Q: The target is a bacterial plasmid stabilization protein, with the sequence: MYKIIFTNASFKDIEKLDKKIRGKIITELTSLSRSPLDFKRDIKKLKGVDKNIYRLRVGEFRIIYFLSDIKLIVLRIIDRKDLVKIINAMKLN

The starting nanobody, numbered sequentially along its chain, is: DVQLQESGGGLVQAGGSLRLSCAASGSLLDASIVGWWRQAPGKEREFVARILFSAITDLADSVKGRFTISIDSAENTLALQMNRLKPEDTAVYYCFAYRKRDYWGQGTQVTVSS

Predicted complex (target, then binder):
Amino acid sequence: MYKIIFTNASFKDIEKLDKKIRGKIITELTSLSRSPLDFKRDIKKLKGVDKNIYRLRVGEFRIIYFLSDIKLIVLRIIDRKDLVKIINAMKLN
Amino acid sequence: DVQLQESGGGLVQAGGSLRLSCAASGSLLDASIVGWWRQAPGKEREFVARILFSAITDLADSVKGRFTISIDSAENTLALQMNRLKPEDTAVYYCFAYRKRDYWGQGTQVTVSS
């Protein structure tokens, strides 16, 4: 079972969300922490980076996270539209 | 909107060091990508170093072990420490940030002489 760690950035991201969405995200992260390598439909690896960065889909939100040893490190919680723009920007040479 | 201003470029002998700085008018920690690109005369702009999601460092193979990228959140600046410089590092270095759209600085010249 992985330990869930929020960065300062992701902690601010989740604090901005309404209680109902925040609760759903925490529930999904808790479920993910028990089986983090079971790549179901809601999980994808982000391409174009050296490290293994993943996104978890929860409604309109995407949780950007990274696995290290027994830690699930939540990097950001962002809107799906923002993730599309970020992926496009990551393709810059 | 974000304004980016580079500084720290100059002329240095091979083997030397330079530290580039990029001041930003908006919070760099809110940007999903911040980084440095460079362009040598007659070549296309190429990736040097970036920080993704305020946490993940990504460096071009040609600079790994020589360059270090960091954010000073107190000063809201992006830094590129360049060590063991080579003539092939000669280029204009551009600061870049992505926050909903692309933002580029004006560039700073780095010239490495033999």
């Amino acid at each position: 079972m992985y330990k869930i760690i929020f960065t300062n950035a992701s902690f601010k991201d989740i604090e901005k969300l309404d209680k109902k969405i925040r609760g759903k995200i925490i529930t999904e992260l808790t479920s993910l922490s028990r089986s983090p390598l079971d790549f179901k439909r809601d999980i994808k690896k982000l391409k174009g980076v050296d490290k293994n960065i993943y996104r978890l889909r929860v409604g309109e939100f995407r949780i950007i996270y990274f696995l290290s040893d027994i830690k699930l490190i939540v990097l950001r919680i962002i809107d799906r539209k923002d993730l599309v723009k970020i992926i496009n920007a990551m393709k810059l040479n | 909107d974000v304004q980016l201003q580079e500084s720290g470029g100059g002329l240095v002998q091979a083997g030397g060091s330079l530290r580039l700085s990029c001041a930003a008018s908006g919070s760099l920690l809110d940007a999903s990508i911040v980084g440095w690109w460079r362009q040598a005369p007659g070549k296309e702009r190429e990736f040097v170093a970036r920080i993704l999601f305020s946490a993940i460092t990504d460096l071009a193979d040609s600079v790994k072990g020589r360059f270090t990228i960091s954010i000073d959140s107190a000063e809201n600046t992006l830094a590129l420490q360049m060590n063991r410089l080579k003539p092939e590092d000669t280029a204009v270095y551009y600061c870049f940030a992505y926050r909903k759209r692309d933002y580029w600085g004006q560039g700073t010249q780095v010239t490495v002489s033999s």

A: All structures and binding effects here are predictions from computed interfaces, not measurements.

Q: What happens with R50M in the binder's CDR2 and Y98L in CDR3?

A: The pair is predicted to be harmful, so the starting sequence remains the working design. R50 originally hydrogen-bonds to the target backbone at G48 and M90, while Y98 rests against target K85, I86 and A89. Methionine cannot donate such bonds and leucine offers less surface, but the mutant's placement is too uncertain to blame either.

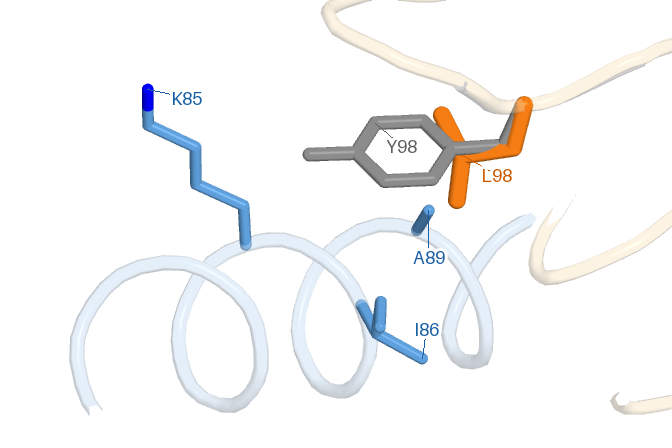
Y98L overlaid on the earlier pose, with the old side chain gray, the new one orange, and target K85, I86 and A89 blue. The close-ups each come from a single predicted structure, whose polar contacts are dashed; the text goes by what most predictions agree on, which may be fewer bonds.

Q: How about L29D with S32I, both in CDR1?

A: Predicted affinity is higher, and this becomes the working design. I32 keeps serine's contact with target I86 and also reaches I78, plausibly a better match for these nonpolar neighbors. D29 only grazes target R76, where leucine had no consistent partner. The binder's S54 and the backbone of its D30 also gain hydrogen bonds to R76. Neither mutation can take sole credit.

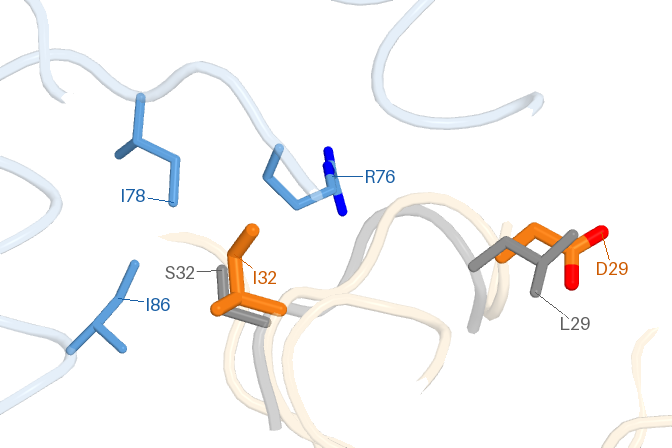
L29D and S32I beside target R76, I78 and I86.

Q: And R50F on its own?

A: It is predicted to be very harmful. Arginine hydrogen-bonds to the backbone of target G48, which phenylalanine cannot do. The site may prefer a flexible, polar side chain, though the mutant cannot be positioned reliably enough to tell.

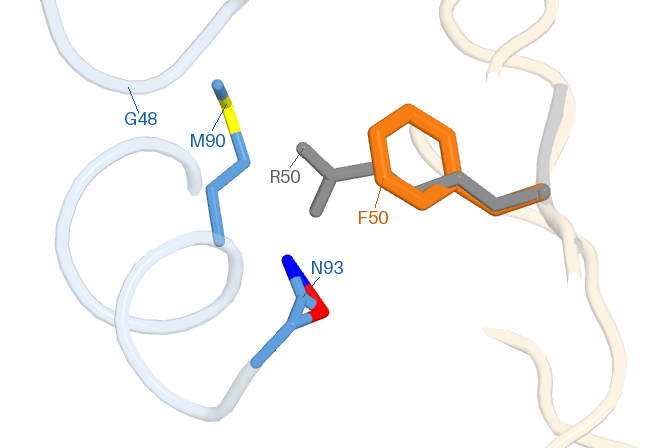
R50F overlaid on the earlier pose, near target G48, M90 and N93.

Q: What does Y98R do?

A: Predicted affinity is much higher, and the mutation is carried forward. Tyrosine lay against target K85, I86 and A89; arginine keeps touching A89 and hydrogen-bonds to its backbone. It probably suits the exposed carbonyls near the end of that helix.

The pose also shifts. Binder D29 now hydrogen-bonds to target N8, and I32 reaches A89. In exchange, binder D30 and R50 give up their bonds to R76 and G48, and L52 leaves V49.

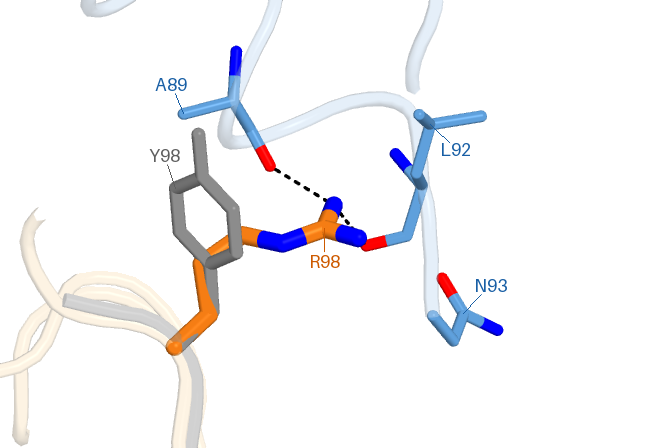
Y98R near target A89, L92 and N93, with the old binder overlaid on the new pose.

Q: What about I33G in CDR1 with F53Y in CDR2?

A: Together they are predicted to be strongly harmful. I33 sits against target M90, whereas glycine merely brushes L92. F53 nestles among target L75, R76, I86 and M90; tyrosine adds A9 and a hydrogen bond to R76 but loses I86. Binder D30 gains a salt bridge to target K12, while D29 and S73 lose their bonds to N8.

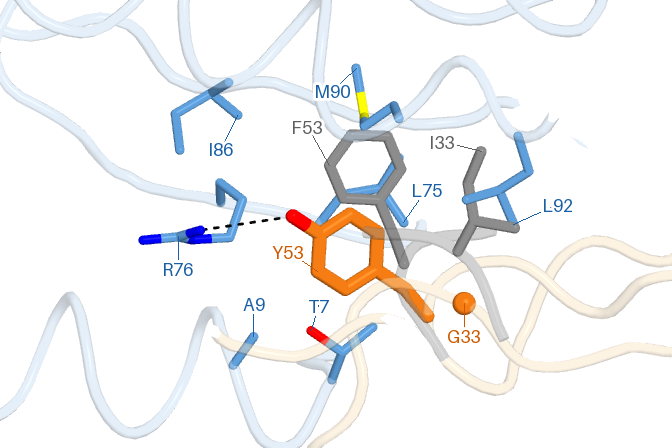
I33G and F53Y among target A9, L75, R76, I86, M90 and L92.

Q: And if F53Y is the only mutation?

A: Predicted affinity is still lower, though by less. Tyrosine again trades target I86 for A9 and a bond to R76, and the bonds to N8 again disappear. Accommodating the hydroxyl may pull the ring from its nonpolar seat. The comparison also suggests that removing the binder's I33 side chain carries its own cost.

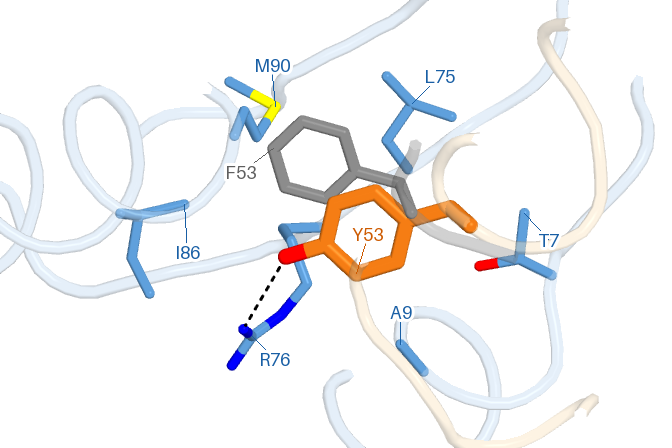
F53Y with target A9, L75, R76, I86 and M90.

Q: How does F53I fare alongside F96W in CDR3?

A: This mutant has much lower predicted affinity. Isoleucine keeps target L75, R76 and M90 but falls short of I86. W96 reaches target L92, where F96 had no lasting contact, and binder D30 and R50 gain polar links to K12 and M90. Losing the ring at 53 may outweigh these gains, but tryptophan could also be responsible.

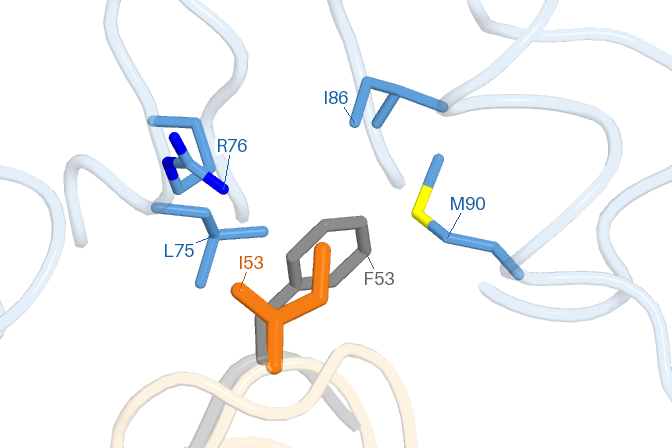
F53I against target L75, R76, I86 and M90.

Q: What comes of I32G with I33A?

A: The combination is predicted to be very harmful. In the working design, I32 covers target A89 and M90, and I33 also leans on M90. Trimming both probably strips away hydrophobic packing against that helix, although there is no dependable pose to confirm it.

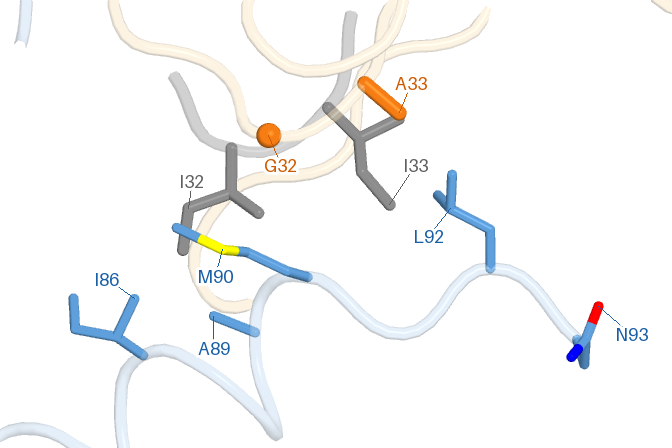
I32G and I33A near target I86, A89, M90 and L92.

Q: What about D30Y in CDR1 with I56V in CDR2?

A: These are predicted to be helpful, and both enter the working design. D30 hardly reached target A9 and R76. Tyrosine lies against A9, K12 and R76 and hydrogen-bonds to D13, an acidic partner that suits a hydroxyl better than another carboxylate. V56 keeps isoleucine's contacts with target K51, I53, F66 and L75.

Binder D29 gains a salt bridge to K12 and the T57 backbone bonds to K51, while S73 lets go of N8. Tyrosine makes the more visible change, but its effect is not isolated.

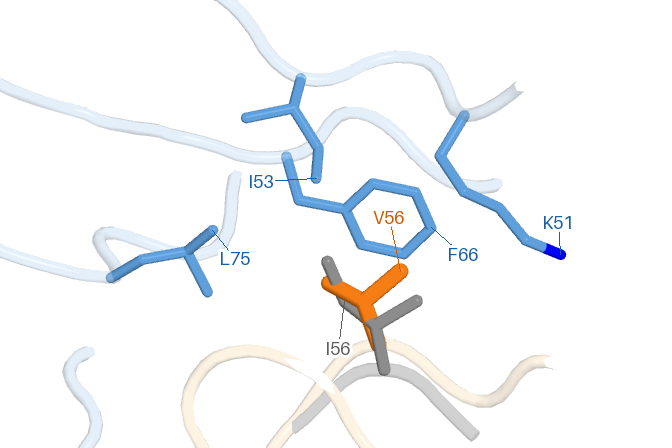
I56V beside target K51, I53, F66 and L75.

Q: And L52V, in CDR2?

A: Predicted affinity comes out lower. L52 touches target V49 again in the working design, while valine only skims M90. The shorter side chain seems unable to span the gap, and a new contact between binder F53 and target I64 does not compensate.

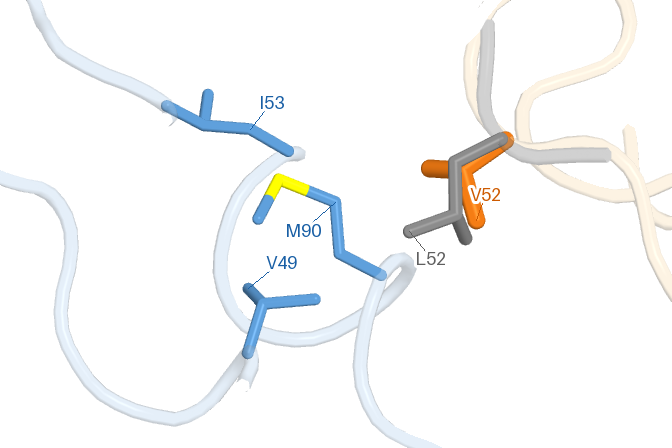
L52V near target V49, I53 and M90.

Q: What happens when D29T is combined with A55L in CDR2?

A: Predicted affinity is far lower. D29 hydrogen-bonds to target N8 and pairs with K12, a salt bridge that neutral threonine cannot make. A55 lies just within reach of target T7, I73 and L75, where leucine might be crowded. With the mutant's pose unresolved, both explanations are tentative.

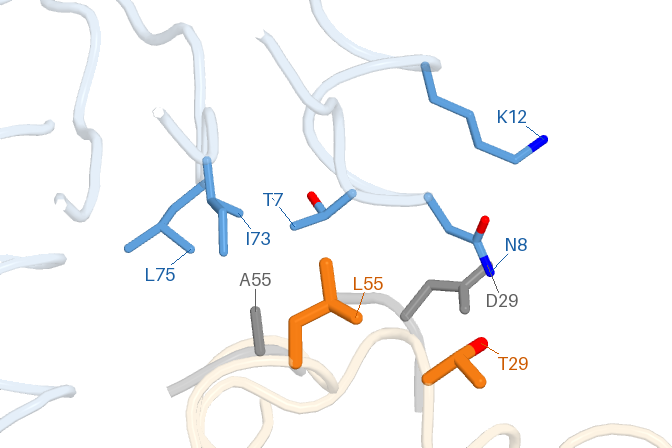
D29T and A55L with target T7, N8, K12, I73 and L75.

Q: How about Y30E with F53I?

A: The pair is predicted to be strongly harmful. E30 forms a salt bridge with target K12, but binder D29 loses its own, so the lysine simply changes partners. Tyrosine's packing and its bond to target D13 vanish, and isoleucine at 53 again misses target I86. Binder S73 regains its bond to N8, apparently a poor return for two aromatic rings.

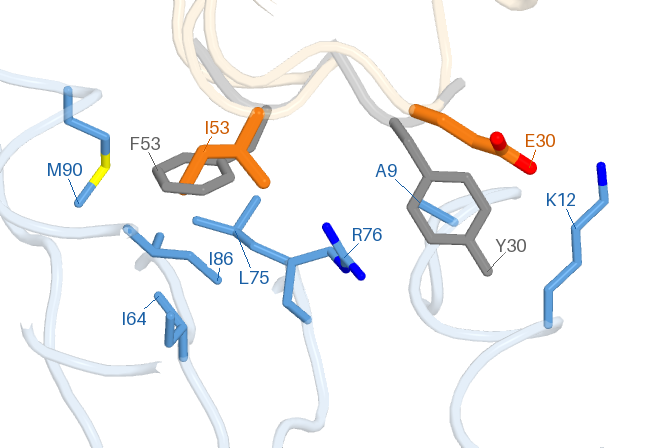
Y30E and F53I among target A9, K12, L75, R76, I86 and M90.

Q: What do L52Y and R98Y do together?

A: They are predicted to be harmful. Y52 keeps target V49 and adds packing and a backbone hydrogen bond at M90. Y98 touches target A89 and L92 but lacks arginine's bonds to the backbone of A89 and K91. Other contacts rearrange, with binder D29 and Y30 losing their bonds to N8 and D13. Given the earlier Y98R result, the reversal at 98 is the likelier cause.

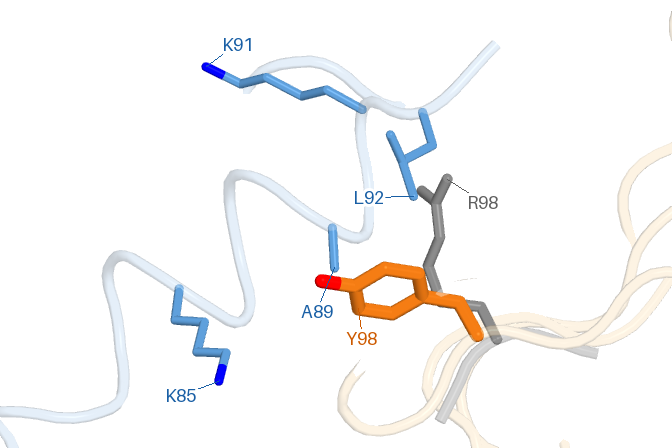
R98Y near target K85, A89, K91 and L92.

Q: And F53L with R98Q?

A: Much lower affinity is predicted. Leucine replaces the ring seated among target L75, R76, I86 and M90. Glutamine is shorter than arginine and uncharged, so it may not hold the backbone of A89 and K91. No trustworthy pose emerges to show which matters.

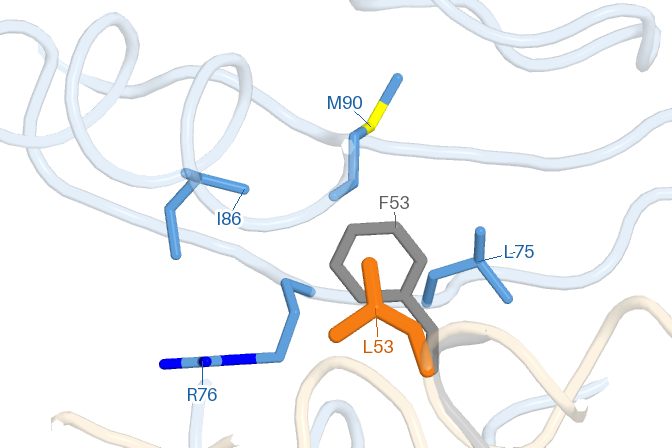
F53L overlaid on the earlier pose, with target L75, R76, I86 and M90.

Q: What if F53L comes with V56F?

A: That mutant's predicted affinity is far lower. L53 retains target L75 and M90 but loses R76 and I86. F56 meets the same residues as valine, yet the neighboring binder T57 and D58 lose a backbone bond and packing with target K51. The smaller residue may underfill its site while the larger one displaces the loop.

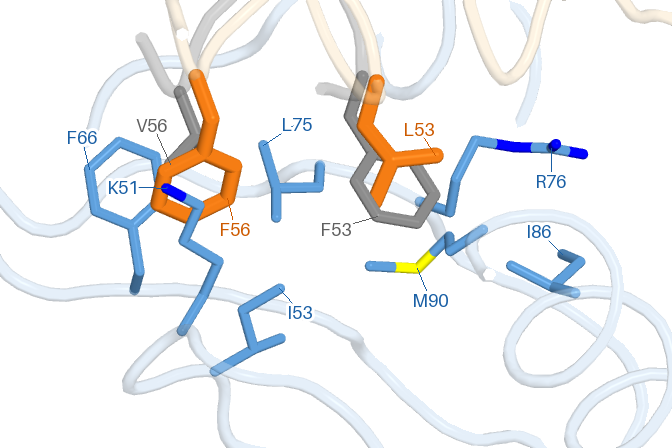
F53L and V56F among target K51, I53, F66, L75, R76, I86 and M90.

Q: How does I33Y with F53Y turn out?

A: It is predicted to be very harmful. Y33 touches target M90 just as isoleucine did, gaining no partner for its bulk. Y53 bonds to target R76 but loses I86 and M90. Binder L52 picks up M90, while I32 slips off I86 and V56 off target I53. The larger residues may disturb packing across both loops.

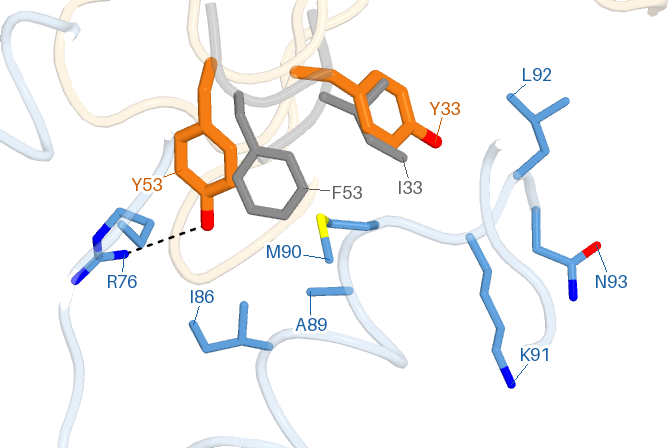
I33Y and F53Y near target R76, I86, A89, M90 and L92.

Q: Which design is best overall?

A: The one carrying L29D, D30Y, S32I, I56V and Y98R, with a confidently modelled interface and much higher predicted affinity than the start: DVQLQESGGGLVQAGGSLRLSCAASGSLDYAIIVGWWRQAPGKEREFVARILFSAVTDLADSVKGRFTISIDSAENTLALQMNRLKPEDTAVYYCFARRKRDYWGQGTQVTVSS

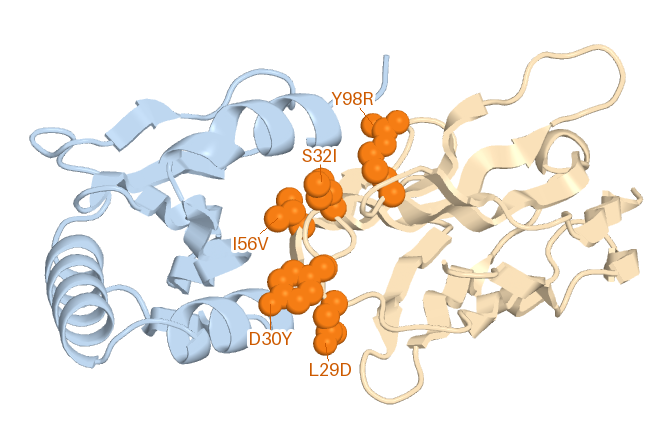
The final complex, with the target pale blue, the binder pale orange and the mutated side chains as orange spheres.

Q: What does this target want from a binder?

A: The predictions favor a hydrophobic center. Binder F53 sits among target L75, R76, I86 and M90, with I32 and I33 against the helix carrying M90. Leucine at 52 reaches target V49, and a compact aliphatic residue at 56 fits beside target I53, F66 and L75.

Around that center, they favor specific polar partners: arginine at 98 for the backbone of target A89 and K91, aspartate at 29 for N8 and K12, and tyrosine at 30 for D13. Binder T57 and D58 hold target K51, while framework W37 and R50 rest against L92. Support is most direct for R98, F53, L52 and, on an earlier pose, R50, since each position was changed alone.

The predictions argue against replacing F53, shortening L52 or putting phenylalanine at 50. From paired mutations only, they also discourage shrinking I32 and I33 or adding bulk at 33, 55 and 56. An extra hydrogen bond or salt bridge is not expected to help if it costs packing already in place.